A glutamate sits beside a cluster of leucines on this target, so a binder arriving there meets negative charge and a greasy surface almost in the same place. The target is a death domain-containing protein from the sponge Amphimedon queenslandica, and the sequence shown may be a single domain of it.

Target sequence: PVESNNGTQIKQVNHQSSDKNLLDKEPKLKDLHRLFDSSAAHFLTIGTALDVEVDDLSHSEKSTSDKLRAVFKRWIDSNEGVTWRNALKVCEDYPEKFGKVKAGVDKFLESDRALKEYLK

Starting design, a 75-residue minibinder: SEEEKALREEIKMLKEILEPKSITYLRLNVRLMKIEDSKNPDPVRAAETTADIKEYEKIHNALLQAIQEAEEKLQ

Folding the sequences together gives this model.
Amino acid sequence: PVESNNGTQIKQVNHQSSDKNLLDKEPKLKDLHRLFDSSAAHFLTIGTALDVEVDDLSHSEKSTSDKLRAVFKRWIDSNEGVTWRNALKVCEDYPEKFGKVKAGVDKFLESDRALKEYLK
Amino acid sequence: SEEEKALREEIKMLKEILEPKSITYLRLNVRLMKIEDSKNPDPVRAAETTADIKEYEKIHNALLQAIQEAEEKLQ
């Protein structure tokens, strides 16, 4: 490989190399919250699917958007399966609730911004 | 020297060509991983994406080799 590659340049890639797999990168809270906010009413489904405690949130006076953010923060803090792959799996498992969200996540993950941010 | 100046300009030009192709290569790899990870992978889309990836690998490797050869001449 050519050492002219720095942290911003692409190494020569084997097919399906794990260090090029954006799906296994940890999503940032800001990106998750922004992309899922249109389905924030379904925060209980997201929490249950991600194995995150949600019972206290169902009785909270916070907005559904704030509750959604809390679910994602708990997930990220759990450090268990915190990947874009698992976020997409939630969308695939509940397409009637998250079909629009899935399309947005798919578009984001192929965007220049995501590629530069997550694949350095 | 004029030879060294020409080599440095060639390397600069090749690196400028390489960068957007490297981004496209990454995008195609993300796309293929999503296709293969879906519940019902579409084999036509997977084959088309794989073919595009292979074409970009050839271009990427050729550019890297040309850059390396030019840098060796500057020694």

That glutamate is the target's E110. In the starting design, the binder's first helix lies across it, with R31 and K34 forming salt bridges to its side chain and R27 hydrogen bonding to its backbone. Nearby, the binder's V30 rests against the target's L22 and L109. Farther along, the binder's D37 and K39 pair with the target's R85 and D93, respectively.

Every structure and binding effect here comes from computation, not from experiment. Each candidate adds substitutions to the working design, meaning the best binder so far, and is compared with it. Substitutions always refer to the binder.

## Candidate 1: E36P+E57G

Introducing E36P+E57G is predicted to lower binding. The binder's E36 has no lasting contact with the target, and E57 only grazes the target's H15, yet the variant cannot be placed with confidence. Proline and glycine both tend to destabilize helices, so the cost may lie in the binder's own fold.

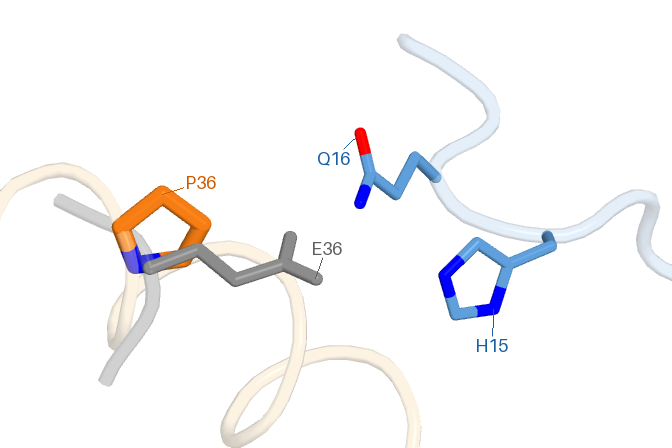
E36P overlaid on the earlier pose near the target's H15 and Q16, with the old side chain gray, the new one orange and target residues blue. Here and below, any dashes link polar atoms that lie close in one sampled model; the discussion ignores those that don't recur across predictions.

## Candidate 2: V30L+L32T+E36S

Judged against the working design, the V30L+L32T+E36S variant has a looser predicted hold. Of these positions, only V30 sits firmly in the interface, against the target's L22 and L109. Leucine might crowd that spot, while threonine and serine are poorer helix formers than the residues they replace. No reliable pose emerges to separate these ideas.

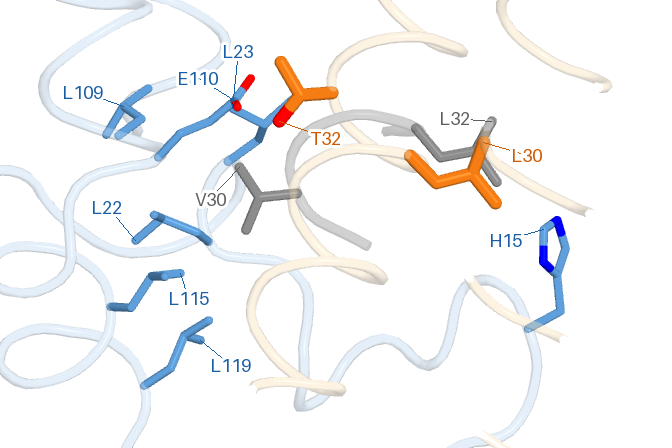
V30L and L32T overlaid on the earlier pose, with target residues including L22, L109 and L115.

## Candidate 3: R27Q+D37S+S38E

R27Q+D37S+S38E is expected to weaken binding. The binder gives up the charges that pair R27 with the target's D112 and D37 with the target's R85. It also gains an acid at position 38, close to the target's E92. Lost attraction and new repulsion are both plausible, though the variant's placement is uncertain.

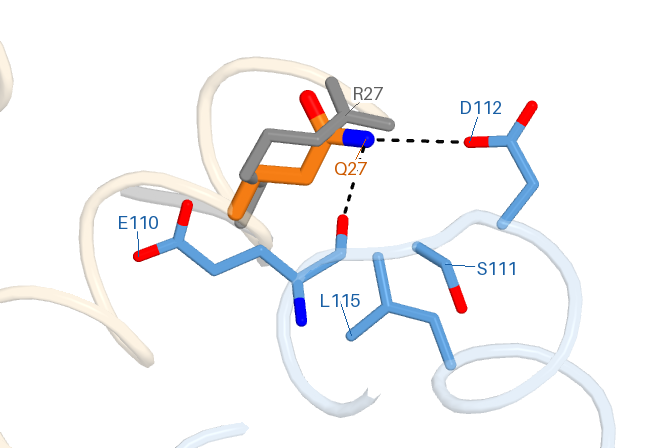
R27Q with the target's E110, S111, D112 and L115.

## Candidate 4: K15L+R27I

As a result of K15L+R27I, predicted affinity is neither gained nor lost. The binder's K15 makes no regular contact, but R27 reaches the target's E110, D112 and L115. Isoleucine could keep some nonpolar contact, though it cannot form a salt bridge. With no trustworthy pose, the tie is unexplained and is weak evidence that arginine is dispensable.

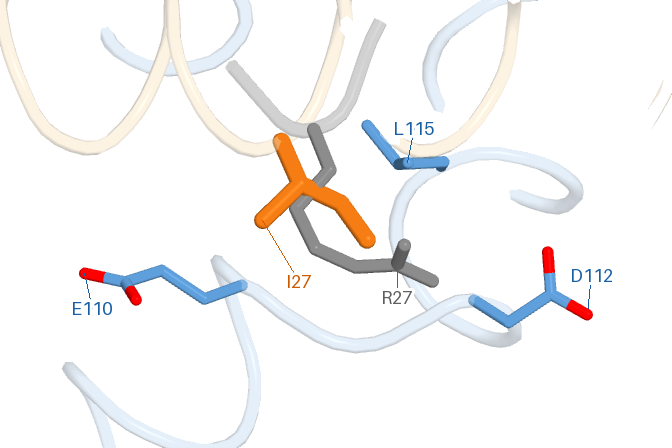
R27I beside the target's E110, D112 and L115.

## Candidate 5: R27Y+E36P+I67W

Introducing R27Y+E36P+I67W lowers computed binding. Tyrosine cannot reproduce R27's charge pairing with the target's D112. The other positions have no stable hold on the target, but proline in the first helix and bulky tryptophan in the second could disturb the fold. The modelled complex is too uncertain to assign blame.

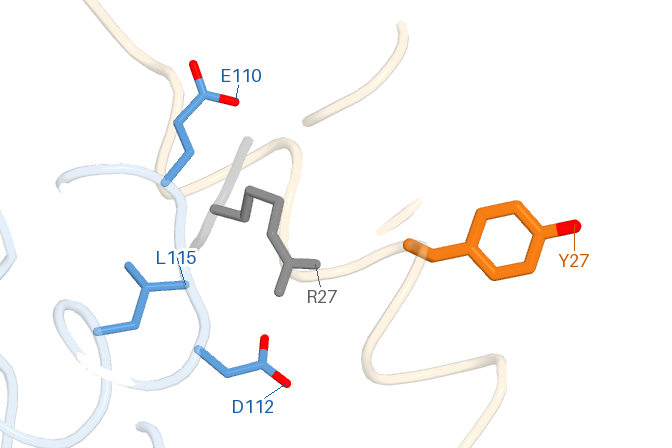
R27Y overlaid on the earlier pose, facing the target's E110, D112 and L115.

## Candidate 6: Y25L+E36K+A51P

Next to the working design, Y25L+E36K+A51P is predicted to grip more loosely. The binder's Y25 leans on the target's V13, while E36 and A51 stay out of the interface. The variant finds no convincing pose. Proline lacks the backbone NH that a helix uses for hydrogen bonding, which makes A51P a reasonable suspect.

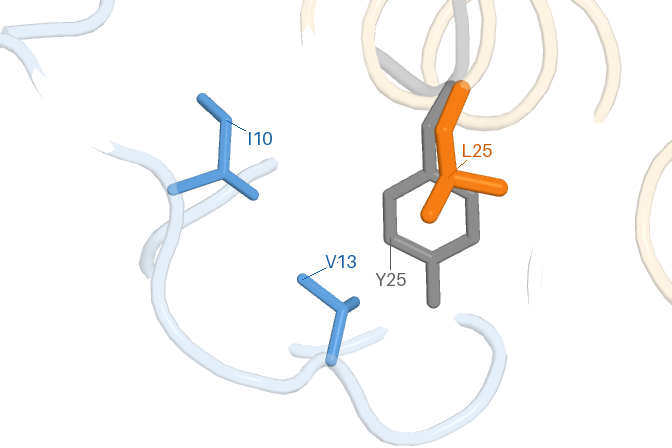
Y25L overlaid on the earlier pose, near the target's I10 and V13.

## Candidate 7: M33L+E36W+D37M

M33L+E36W+D37M is expected to bind less well. The binder's M33 touches the target's N21, and D37 pairs with the target's R85. This end of the helix now becomes strongly hydrophobic, which may be a poor match for those polar neighbors. Its new contacts cannot be modelled reliably.

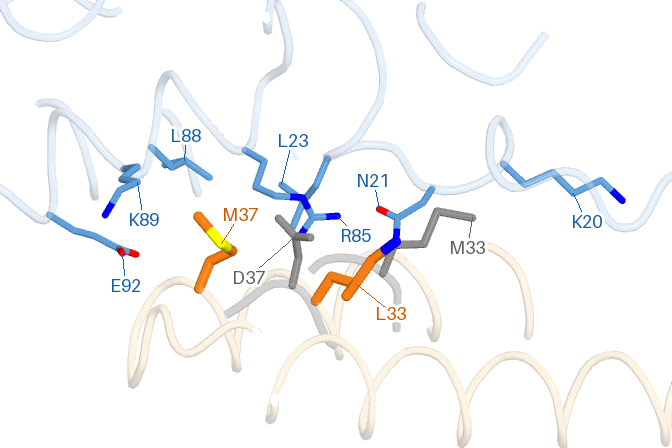
M33L and D37M among target residues including N21, L23, R85 and E92.

## Candidate 8: V30L+D37W

With V30L+D37W, predicted affinity is lost. Both substitutions add bulk, one against the target's L22 and L109 and the other where the salt bridge to the target's R85 forms. Again the pose is unresolved. V30L has now appeared in two weaker candidates, hinting at limited room, although it has never been tried alone.

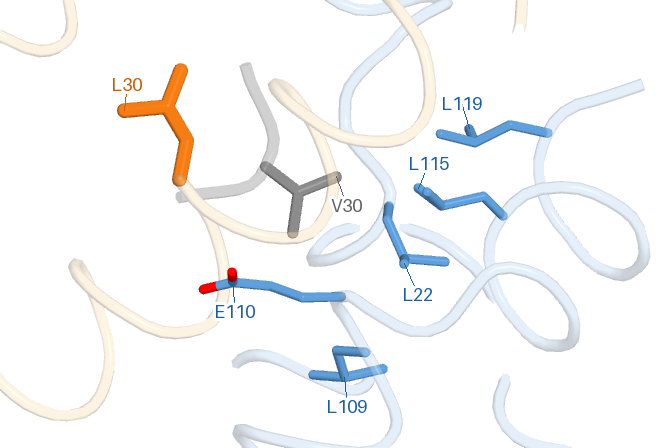
V30L overlaid on the earlier pose, with the target's L22, L109, E110, L115 and L119.

## Candidate 9: L32F+H60Y

Introducing L32F+H60Y reduces binding in the prediction. Neither the binder's L32 nor its H60 consistently touches the target, and the variant has no dependable placement. The contacts do not explain this loss.

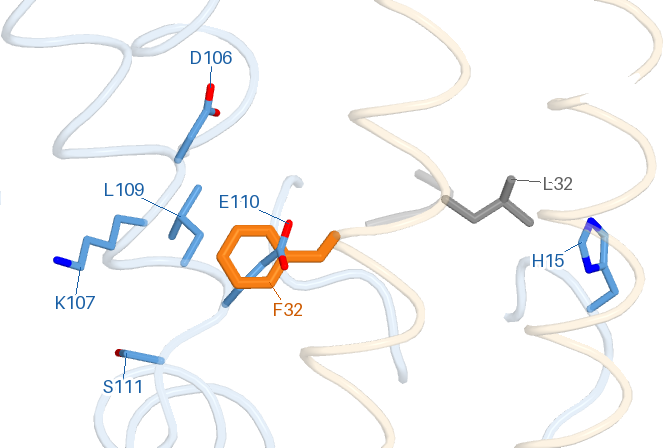
L32F overlaid on the earlier pose, with target residues including H15, D106 and E110.

## Candidate 10: R31G+S38F+E71S

Compared with the working design, R31G+S38F+E71S has a looser modelled hold. Glycine removes R31's salt bridge to the target's E110 and makes the helix more flexible. Phenylalanine adds a large ring where S38 brushes the target's E92, while E71 is outside the interface. R31G looks costly, but it is not isolated and the pose is doubtful.

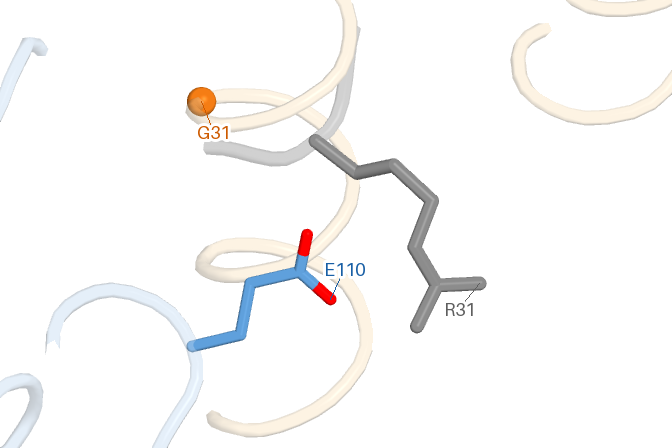
R31G overlaid on the earlier pose, opposite the target's E110.

## Candidate 11: M33Q+D37A

M33Q+D37A is expected to improve binding by a large margin. Where the binder's M33 simply rests against the target's N21, Q33 hydrogen bonds to the backbone of the target's K20 and L22 and nestles against N21 and L23. Glutamine has roughly methionine's reach, but its amide can both donate and accept hydrogen bonds, which suits exposed backbone where a loop meets a helix.

A37 gives up the salt bridge to the target's R85 and only skims L23, R85 and E92. The binder shifts, and its V30 picks up the target's L115. A small side chain at 37 may let Q33 settle in, though the two effects cannot be separated. This becomes the working design.

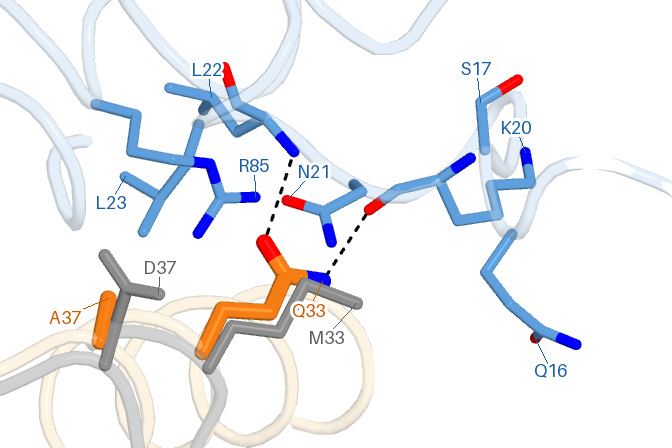
M33Q and D37A with target residues including K20, N21, L22, L23 and R85.

## Candidate 12: R27M+K34R

As a result of R27M+K34R, a great deal of predicted affinity is lost. Methionine can offer neither R27's salt bridge to the target's D112 nor its hydrogen bond to the E110 backbone. Arginine keeps the charge at 34, but its broad tip may fit poorly among the target's L23, D106 and E110. No credible pose survives, and either change could be responsible.

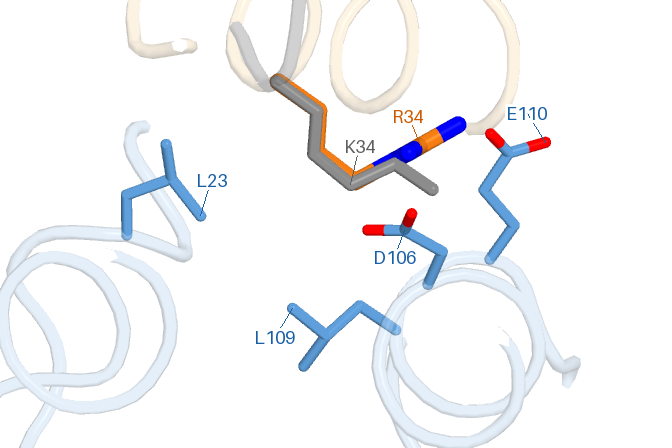
K34R overlaid on the earlier pose, with the target's L23, D106, L109 and E110.

## Candidate 13: I23M+K39R

Introducing I23M+K39R raises predicted binding. In the working design, the binder's I23 just brushes the target's D112 and L115. The longer, more flexible M23 lies against both and reaches K116.

In the binder's loop, R39 keeps lysine's contact with the target's E92 and salt bridge to D93, and adds hydrogen bonding to E92 through both its own backbone and that of the target. The pose shifts, and the gain may come from either end of the interface. Both substitutions are carried forward.

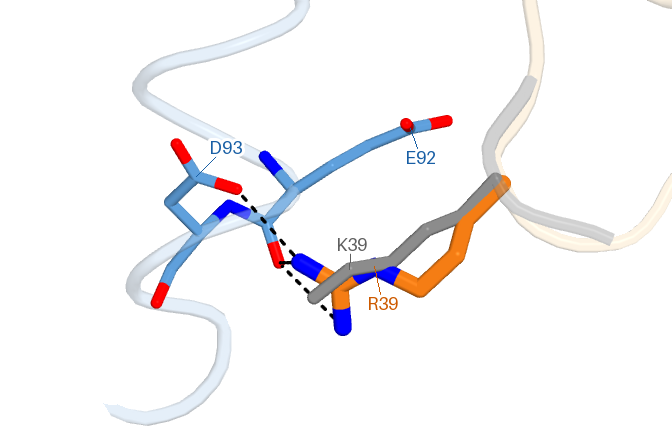
K39R beside the target's E92 and D93.

## Candidate 14: K15E+P43K+H60Y

Judged against the working design, the predicted hold of K15E+P43K+H60Y is neither firmer nor looser. None of these binder positions keeps up a contact with the target, before or after, which probably explains why even a charge reversal is tolerated. The substitutions are not kept.

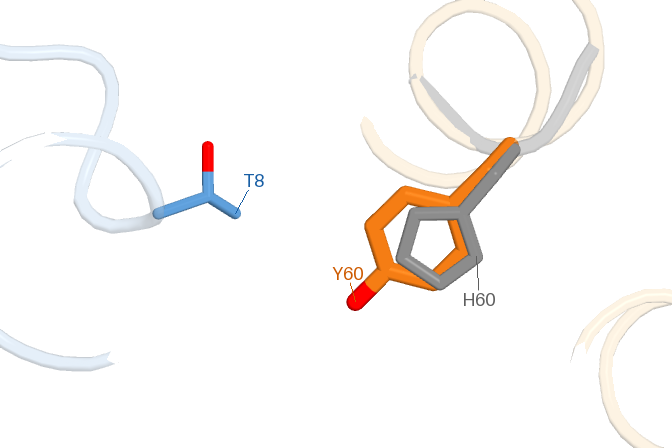
H60Y near the target's T8, with the old binder overlaid on the new pose.

## Candidate 15: L26F+V30R

L26F+V30R is expected to weaken binding sharply. The binder's L26 meets the target's L115, and V30 sits against L22 and L109. The variant pushes a rigid ring and a long, charged side chain into this leucine patch, and can no longer be docked with any certainty. Crowding and the cost of burying a charge are likely explanations.

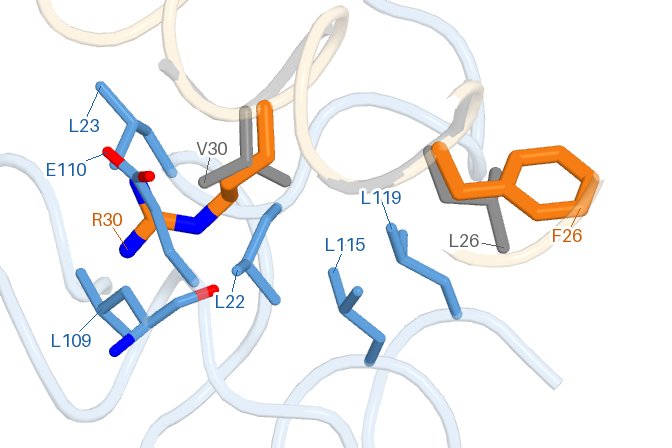
L26F and V30R overlaid on the earlier pose, with target residues including L22, L109 and L115.

## Candidate 16: E9A+Y25L

With E9A+Y25L, computed affinity stays about level. The binder's Y25 no longer holds the target's V13 in the working design, and leucine does not engage it either. Position 9 is also out of contact in both forms, so there seems little to gain or lose. The working design stays as it is.

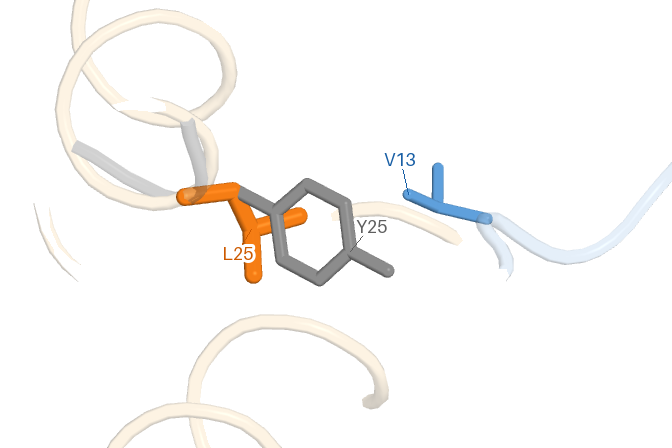
Y25L near the target's V13, with the old binder overlaid on the new pose.

## Candidate 17: H60Y+E72A

Introducing H60Y+E72A leaves predicted binding essentially intact. The pose moves, but neither position on the binder's second helix has a persistent contact with the target, with the old side chains or the new. Neither substitution is adopted.

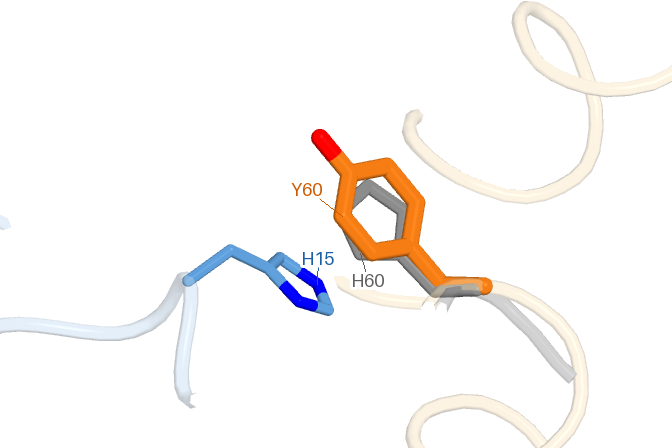
H60Y near the target's H15, with the old binder overlaid on the new pose.

## Candidate 18: Y25L+K34L+H60Y

Set against the working design, Y25L+K34L+H60Y has a firmer predicted hold. The binder's K34 forms salt bridges with the target's D106 and E110 and hydrogen bonds to the D106 backbone. L34 surrenders these and settles against D106 and L109. Meanwhile, the binder's V30 gains contact with the target's E110, Y60 reaches the target's V13, and L25 stays clear.

Exposed salt bridges compete with water, so covering the target's L109 with a leucine may be the better bargain. Y25L and H60Y each appeared in neutral candidates, which points toward K34L, but Y60's new contact could also contribute. All three enter the working design.

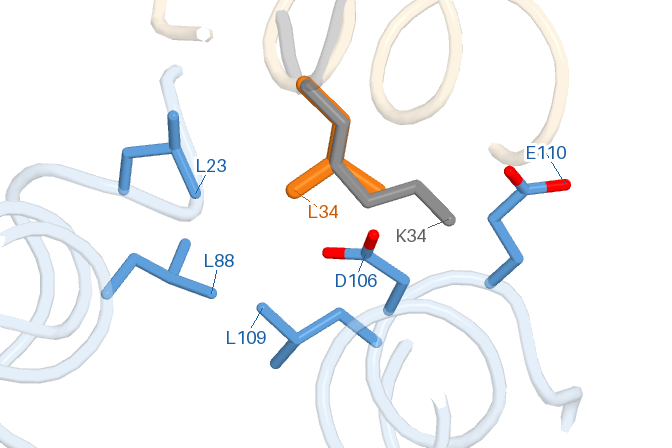
K34L with the target's L23, L88, D106, L109 and E110, the old binder overlaid on the new pose.

## Candidate 19: M23E+R27N+R31N

M23E+R27N+R31N is expected to weaken binding severely. The short, neutral asparagines cannot replace R27's salt bridge to the target's D112 or R31's to E110. Glutamate at 23 swaps methionine's nonpolar contact with the target's L115 for a negative charge near D112. The complex loses any well-defined pose, plausibly because attraction to this acidic stretch gives way to repulsion.

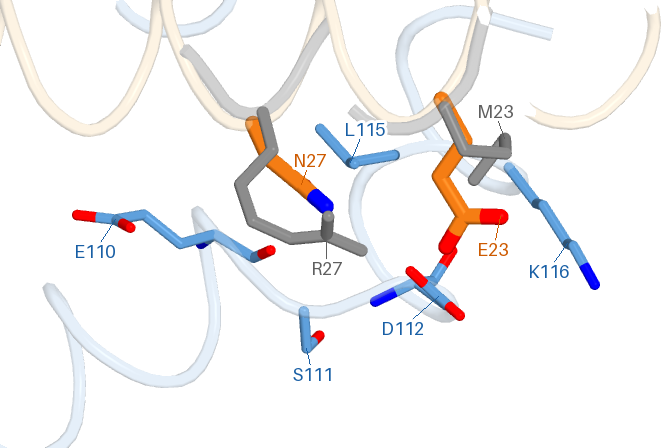
M23E and R27N overlaid on the earlier pose, with target residues including E110, D112, L115 and K116.

## What this target wants

The best design overall is candidate 18, which carries I23M+Y25L+M33Q+K34L+D37A+K39R+H60Y. It is predicted to bind far better than the starting design, with a confidently modelled interface.

Final sequence: SEEEKALREEIKMLKEILEPKSMTLLRLNVRLQLIEASRNPDPVRAAETTADIKEYEKIYNALLQAIQEAEEKLQ

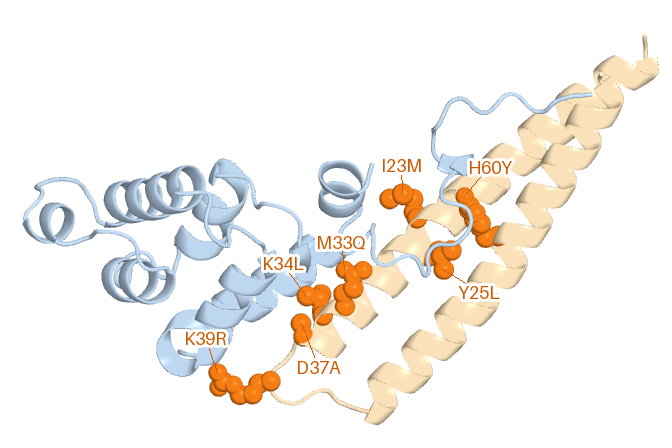
The whole final complex, with the target pale blue, the binder pale orange and side chains that differ from the start as orange spheres.

The predictions favor a helix with a nonpolar stripe for the target's leucines. The binder's V30 lies at its center, against L22, L109 and L115, flanked by M23 and L26 on the target's L115 and by L34 on its L109. On the second helix, the binder's Y60 and L64 add contact with the target's V13.

Around that stripe, they favor well-placed polar groups. The binder's R27 and R31 answer the target's D112 and E110, and R39 engages its E92 and D93. Glutamine at 33 hydrogen bonds to the target's backbone at K20 and L22, accompanied by a small alanine at 37. Not every salt bridge needs saving, since those at binder positions 34 and 37 disappear in candidates with better predicted binding.

The predictions argue against proline or glycine within the helices, larger or charged side chains at binder position 30, bulky hydrophobic ones at 37, and stripping positive charge from the face that meets the target's E110 and D112. Because every substitution arrives with others, these preferences are best treated as inferences from combinations.